Interviewer: What chemical problem does this site on ribosome-binding factor A from Acidobacteriaceae pose?

The target sequence: MPEHRAREHHRNRVQDTLREEISVIIDGELSDPRIGSATCTEVTLEPGGKSGHAYIQVVGDEAEEQSTLEGLVAARGYIRSQLLMRLGVRHLPEISFHIDSSEKINARMDTLLTRMKKRSARRANSQSGAART

The starting minibinder: QNERVRVFLMEDGKTVLLRFEKYNYYGHKKKVVEVKMSKETFEELVDGEEDFVLFAEFLIALGDEEYSEDVFDALIEYLKKR

Predicted starting complex, target first:
């Protein structure tokens, strides 16, 4: 049990280090004009250590997200080379880039929830008024 | 209890990953459920007012202290079937 917990803590630290370094690279070290203002929000490494996933939050609409994704995919080899050098490692999992749309979707859901709470309060007040006569 | 919904568009540009995360009182992850669907299906869910309203009503239930893990699991299963 201690060995499994120690391996999980190590993987979590590696994932967080990769997230941070990828964010630094994509924030100011890529010259591709397709890449907008973006941040890596999470990295997950698959068991076996062959592949991983980087989740990228992009400022702007869906067009900026798609443009940035295309630029990141084209820069994958360069990003990998920079990560190997910065981390001082001989081996790195293959990293796939995905768009993190969580903030935009959650914002839409929050707006809808506000409208529904307002509607529920109005229904409760109406029932209370009916009970008065 | 803290719940978070993460939404990712995968590198292929065609697959959406939904992840529902539940955290304990101390901020540690207790439960993670992931569902994949086509981007088209996800957009229909989000753009369909009835389906989005139903999803929002489940989120309101999550905000009540009476909400159970069974309702959370049912919400995730509902999203997987859409």
């Amino acid at each position: 049990m201690p060995e499994h917990r120690a391996r999980e803590h190590h993987r979590n630290r590696v994932q967080d280090t990769l997230r941070e370094e990828i964010s630094v690279i994509i924030d100011g070290e890529l010259s591709d004009p397709r890449i907008g203002s973006a941040t890596c929000t999470e990295v997950t490494l698959e068991p076996g250590g062959k592949s991983g996933h980087a989740y990228i939050q992009v400022v702007g609409d869906e067009a900026e997200e798609q443009s940035t994704l295309e630029g990141l995919v084209a820069a994958r080899g360069y990003i990998r080379s920079q990560l190997l050098m910065r981390l001082g490692v001989r081996h790195l999992p293959e990293i796939s880039f995905h768009i993190d749309s969580s903030e935009k979707i959650n914002a839409r859901m929050d707006t809808l929830l506000t409208r529904m709470k307002k509607r529920s309060a109005r229904r409760a007040n109406s029932q209370s008024g009916a009970a008065r006569t | 209890q803290n719940e978070r919904v993460r939404v990712f568009l995968m590198e292929d540009g065609k697959t959406v990953l939904l992840r529902f995360e539940k955290y304990n009182y101390y901020g540690h992850k207790k439960k993670v459920v992931e569902v994949k669907m086509s981007k088209e299906t996800f957009e229909e869910l989000v753009d369909g007012e009835e389906d989005f309203v139903l999803f929002a009503e489940f989120l309101i239930a999550l905000g009540d202290e009476e909400y159970s893990e069974d309702v959370f699991d049912a919400l995730i299963e509902y999203l997987k079937k859409r």

Designer: It asks a binder to satisfy two surfaces at once: a strand edge with backbone hydrogen-bonding groups, and a helix whose nonpolar face is bordered by arginines. The binder's first strand pairs with target Ile99, Ser101 and Ser102, while its two helices meet target Ile105, Met109, Leu112, Leu113 and Met116. All structures and outcomes here are computed, not measured, and real binding may differ.

Interviewer: What does M10F/E11L do in the binder's first strand?

Designer: Predicted affinity falls sharply. Binder Met10 rests on target His98, while binder Glu11 lies against target Val73, Ser96 and Phe97, forms a salt bridge with Arg76 and hydrogen-bonds to the Phe97 backbone. A leucine side chain can make neither polar link, which may matter, but the variant has no reliable placement to inspect.

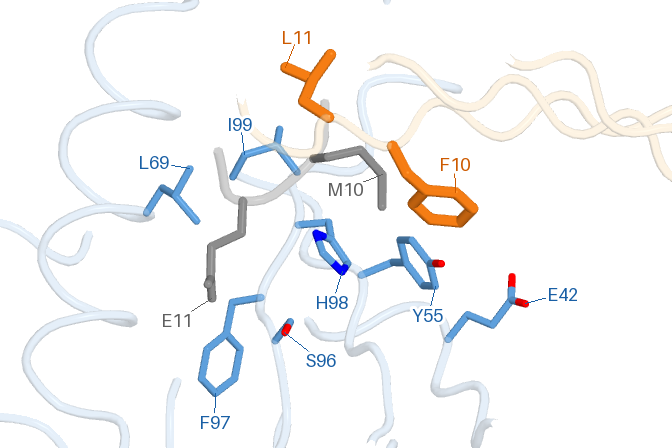
M10F/E11L overlaid on the earlier pose near target Tyr55, Phe97 and His98, with old side chains gray, new ones orange and target residues blue. Here and below, any dashes link polar atoms that lie close in one sampled model; a bond that most other predictions lack is treated as absent in the text.

Interviewer: And M10N/E11M/F52W/F55K, which reaches into the second helix?

Designer: The modelled interaction gets much weaker, and the new contacts are uncertain. Besides losing the glutamate, the binder changes two phenylalanines that cover target Met109. Lysine would put a charge against that nonpolar side chain, though any of these mutations could contribute.

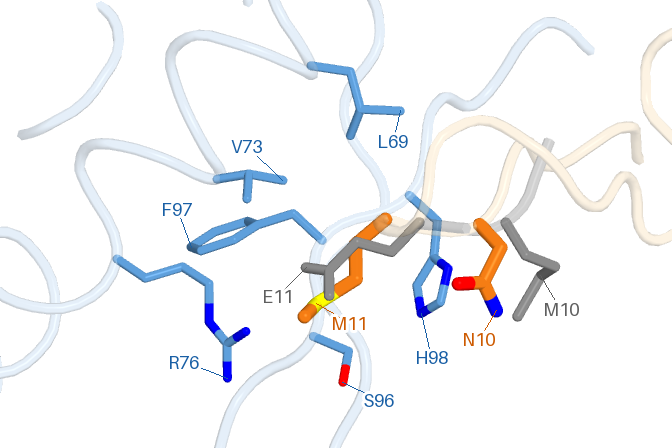
M10N/E11M near target Arg76, Phe97 and His98.

Interviewer: How does E11L/E57D fare?

Designer: It is predicted to be very harmful, with no dependable pose. Binder Glu57 touches target Met116 from the second helix, and aspartate has less reach. Binder Met10 is intact here, so suspicion falls on the mutation shared with the first trial, E11L.

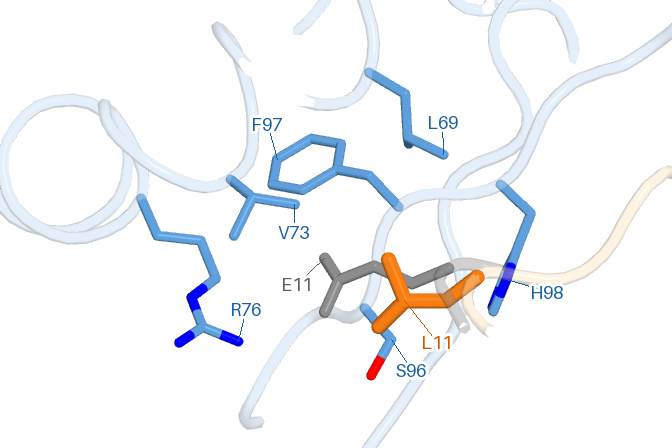
E11L beside target Val73, Arg76 and Phe97.

Interviewer: What about E11T/R19N?

Designer: Predicted binding is far weaker, and the placement is unresolved. Binder Arg19, on the second strand, pairs with target Glu42, as binder Glu11 does with target Arg76. Both replacements are polar but neutral, so neither can keep its salt bridge.

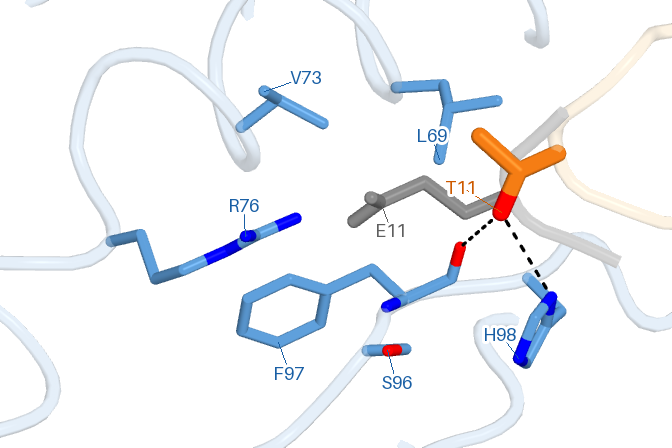
E11T with target Arg76, Ser96 and Phe97.

Interviewer: What comes of E11V/F42Y/F52M/I60V?

Designer: Predicted affinity falls a long way. On the binder's helices, Phe42 meets target Ile105, Phe52 meets Arg108, Met109 and Leu112, and Ile60 meets Leu113 and Met116. These side chains all change along with the glutamate, and without a trustworthy pose the cause stays open.

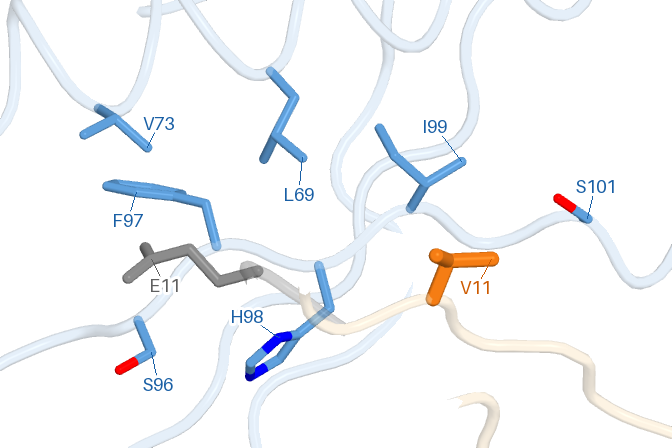
E11V overlaid on the earlier pose near target Val73, Phe97 and His98.

Interviewer: And V7S/E11M/D47E/L59M?

Designer: This set is predicted to be strongly harmful too, leaving no clear arrangement. Serine offers less nonpolar surface where binder Val7 meets target Ile105. Binder Leu59 sits on target Met109, while binder Asp47 only grazes target Arg108. Every trial so far replaces binder Glu11, though never alone.

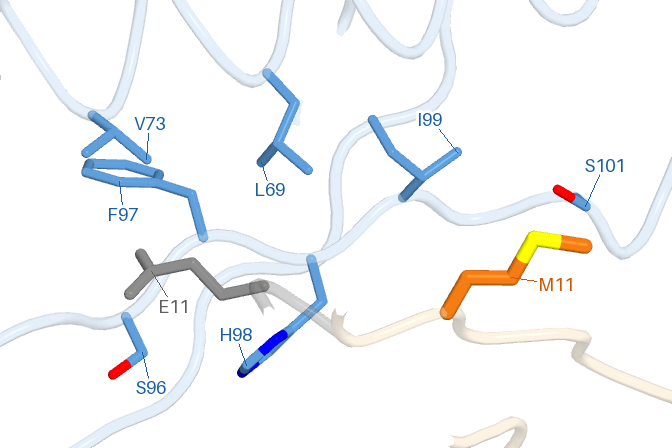
E11M superimposed on the earlier pose beside target Phe97, His98 and Ile99.

Interviewer: How does V7Q/K39M/F42V/F52I compare with the start?

Designer: Predicted binding is weaker. Binder Gln7 keeps the backbone pairing and adds a hydrogen bond to target Ser101. However, binder Met39 loses the lysine's salt bridge to target Glu62, Val42 no longer reaches target Ile105, and Ile52 retains only target Leu112. Those losses plausibly outweigh the gain.

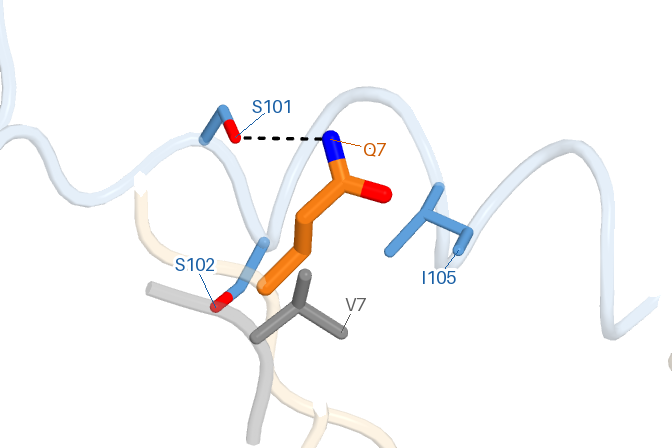
V7Q beside target Ser101, Ser102 and Ile105.

Interviewer: What happens with G48S/A56V?

Designer: The modelled interaction gets stronger. In the binder's second helix, Ala56 touches only target Leu112, whereas valine also reaches Met109 and Leu113. Binder Ser48, in a loop, just brushes target Arg108, so fuller nonpolar packing is the likelier explanation, although it is not isolated. Binder Val46 and Glu57 lose their packing against target Arg108 and Met116, respectively. Both mutations carry forward into the best design so far.

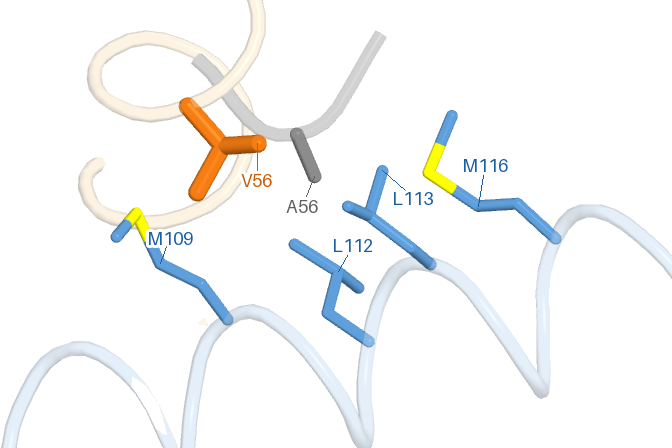
A56V among target Met109, Leu112, Leu113 and Met116.

Interviewer: From there, what does E11F/L17I/V46Y/E49W do?

Designer: Predicted affinity falls steeply, and the pose becomes uncertain. Aromatic rings replace binder Glu11 and Glu49, removing the charges that pair with target Arg76 and Arg115. That may be the cost, though binder Val46, beside target Arg108, and binder Leu17, skimming target Tyr55, also change.

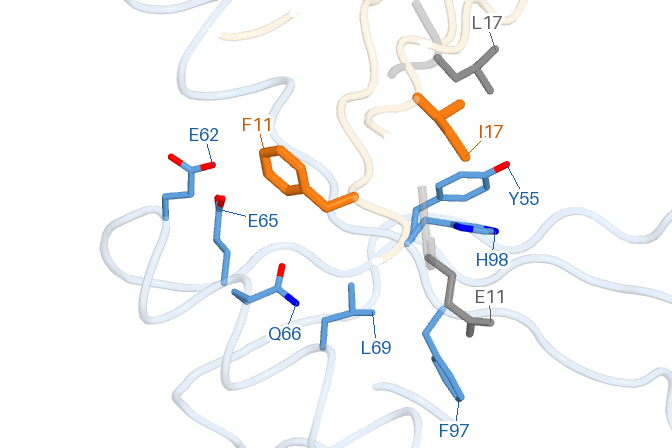
E11F/L17I overlaid on the earlier pose near target Tyr55, Leu69 and His98.

Interviewer: And M10F/E11L on this background?

Designer: Predicted binding is again far weaker, with no reliable placement. The revised helix apparently cannot compensate for disturbing the strand's contacts around target Arg76, Phe97 and His98.

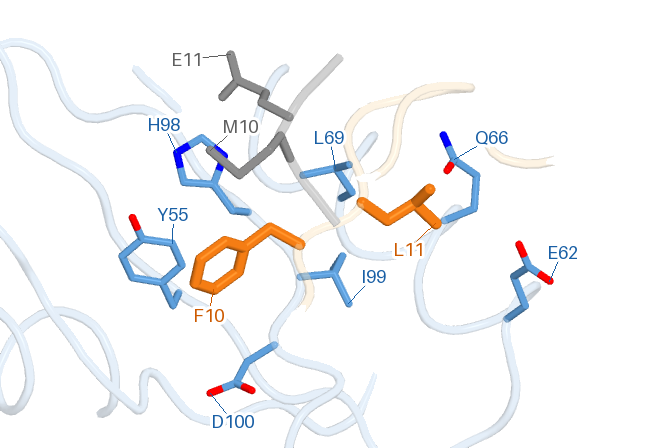
M10F/E11L laid onto the earlier pose near target Tyr55, His98 and Asp100.

Interviewer: What about M10F/D12I?

Designer: Predicted affinity rises. Binder Phe10 lies against target Tyr55 and Asp100, where methionine touched His98. Binder Ile12 covers target Tyr55 and His98, whereas aspartate had no lasting partner. Alternate strand residues point the same way, so the pair plausibly forms one nonpolar patch over these rings.

The pose also shifts, with the strand slipping by two residues. Binder Glu11 now pairs with the backbone of target Ile99, binder Leu9 with Ser101 and Ser102, and binder Val7 reaches Asn106 and Met109. Binder Arg6 gives up its salt bridges to target Glu42 and Asp100. Both mutations are kept.

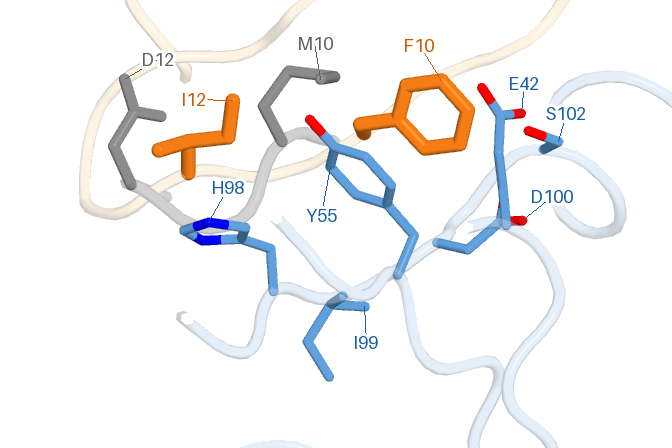
M10F/D12I near target Tyr55, His98 and Asp100, with the old binder laid onto the new pose.

Interviewer: How does E11R/I12D fare?

Designer: The modelled interaction gets much weaker. Binder Glu11 now sits near the like charge of target Glu65, and arginine makes salt bridges with both Glu62 and Glu65. Yet binder Asp12 trades the packing on target Tyr55 and His98 for a hydrogen bond to His98, and binder Val46 and Phe55 lose packing on the target helix. Better charge pairing seems unable to repay those losses.

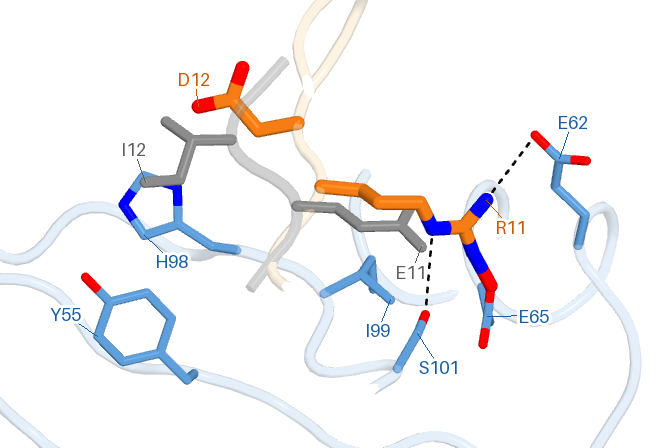
E11R/I12D with target Tyr55, Glu62, Glu65 and His98.

Interviewer: And E11H/F52Y?

Designer: The pair is predicted to be very harmful, and its contacts are unresolved. Binder Glu11 hydrogen-bonds to target Ser101, while binder Phe52 nestles among target Ile105, Arg108, Met109 and Leu112. Histidine may disturb that bond, or tyrosine's hydroxyl may suit the largely nonpolar surroundings poorly.

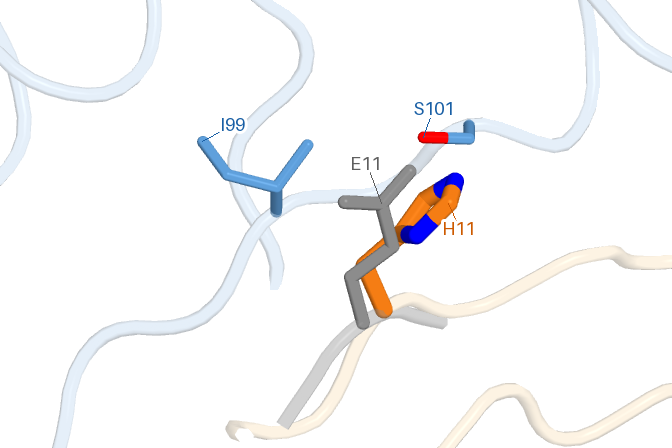
E11H overlaid on the earlier pose beside target Ile99 and Ser101.

Interviewer: What does F10M/I12L do?

Designer: Predicted affinity falls sharply, with no settled pose. Both binder positions facing target Tyr55 stay nonpolar, so hydrophobicity alone seems insufficient. The flat ring, isoleucine's strand-favoring branched shape, or both may matter.

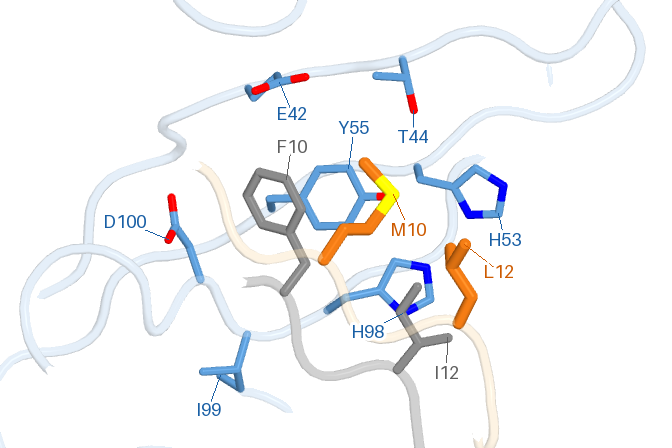
F10M/I12L superimposed on the earlier pose near target Tyr55, His98 and Asp100.

Interviewer: What comes of R19G/F52L?

Designer: Predicted binding is much weaker, and the binder cannot be placed reliably. Glycine removes the salt bridge to target Glu42 and may loosen the second strand, while leucine offers the target helix less surface than phenylalanine.

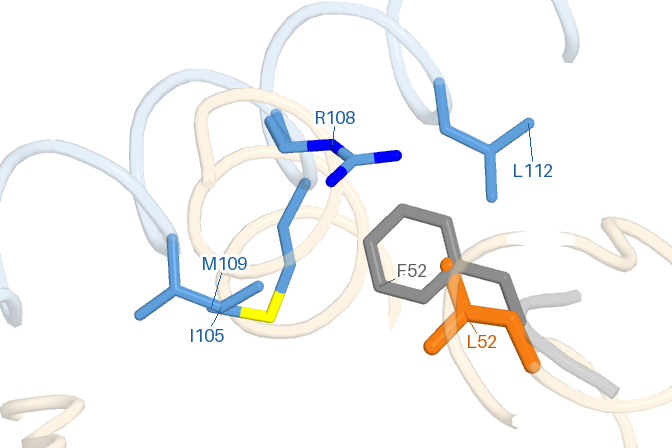
F52L overlaid on the earlier pose among target Ile105, Arg108, Met109 and Leu112.

Interviewer: And R19N/F52L?

Designer: The modelled interaction again gets far weaker, without a clear pose. Glycine's flexibility is therefore unlikely to be the whole explanation. Both trials remove the charge facing target Glu42 and the ring facing target Met109, and they cannot separate the two effects.

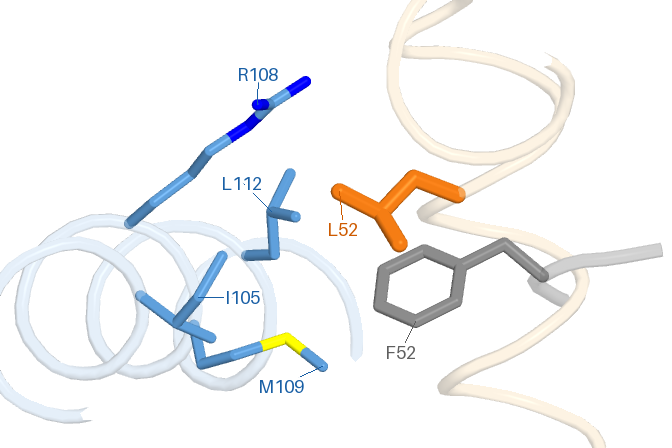
F52L beside target Ile105, Arg108, Met109 and Leu112.

Interviewer: How about E11H/I12H/L17F/F52Y?

Designer: Predicted affinity falls heavily, and the arrangement is uncertain. This repeats E11H/F52Y, adds a more polar side chain where binder Ile12 covers target Tyr55 and His98, and enlarges binder Leu17, which has no persistent target contact. The additions bring no rescue.

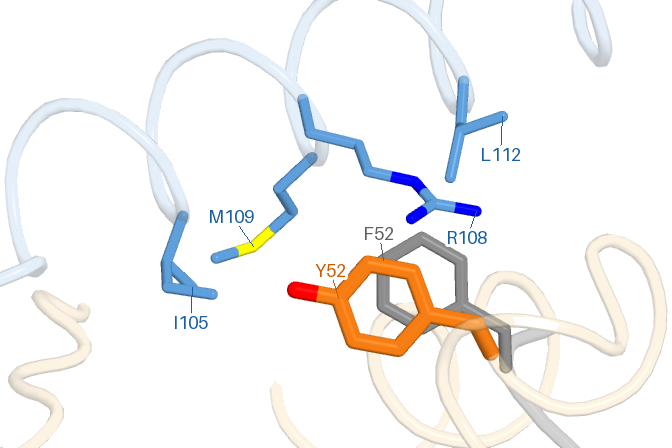
F52Y among target Ile105, Arg108, Met109 and Leu112.

Interviewer: What happens with L9V/K14E/E43M/V53E?

Designer: Together they are predicted to be helpful. Binder Val53 touched target Leu112; glutamate instead lies along Met116 and forms a salt bridge with Arg119, suiting a spot where nonpolar surface meets charge. Binder Val9 keeps the backbone pairing and adds packing against target Ser102, while binder Phe52 loses touch with target Ile105. Binder positions 14 and 43 have no stable target partner before or after. The contacts point to V53E and L9V, but neither is isolated, and all four mutations are kept.

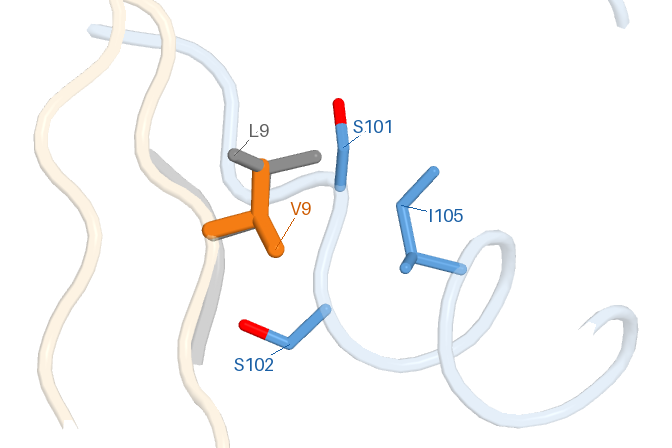
L9V beside target Ser101, Ser102 and Ile105.

Interviewer: Which design is best overall?

Designer: The one carrying L9V/M10F/D12I/K14E/E43M/G48S/V53E/A56V. Its predicted binding is far stronger than the starting design's, and its interface is modelled with confidence.

Its sequence: QNERVRVFVFEIGETVLLRFEKYNYYGHKKKVVEVKMSKETFMELVDSEEDFELFVEFLIALGDEEYSEDVFDALIEYLKKR

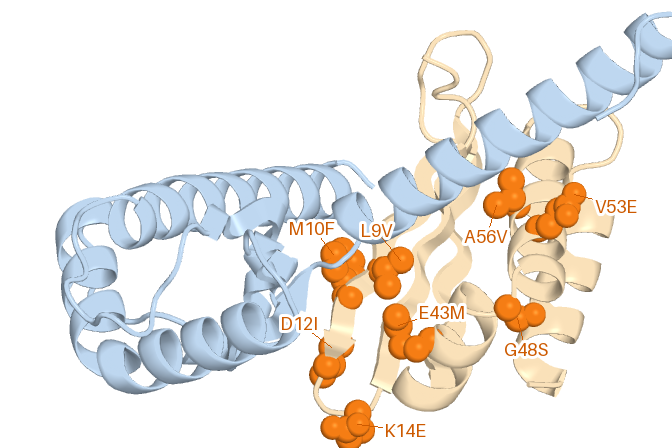
The whole final complex, with the target pale blue, the binder pale orange and side chains that differ from the start as orange spheres.

Interviewer: So what does this target want from a binder?

Designer: The predictions favor a strand that pairs with target Ile99, Ser101 and Ser102 through binder Glu11 and Val9, with an aromatic Phe10 and a branched Ile12 covering target Tyr55 and its neighbors. Against the target helix, from Ile105 to Leu113, they favor a broad nonpolar face: binder Phe42, Phe52 and Phe55, filled out by Val46, Val56, Leu59 and Ile60. Around it they favor complementary charges, with binder Arg19, Lys39, Asp47 and Glu53 meeting target Glu42, Glu62, Arg108 and Arg119, respectively.

They argue against replacing binder Glu11, Arg19 or Phe52, or disturbing the Phe10 and Ile12 pair, even with similar side chains. Every such variant has weaker predicted binding, although each carries several mutations, so the blame on any one position is an inference. They also discourage giving up fitted nonpolar packing for extra salt bridges or hydrogen bonds.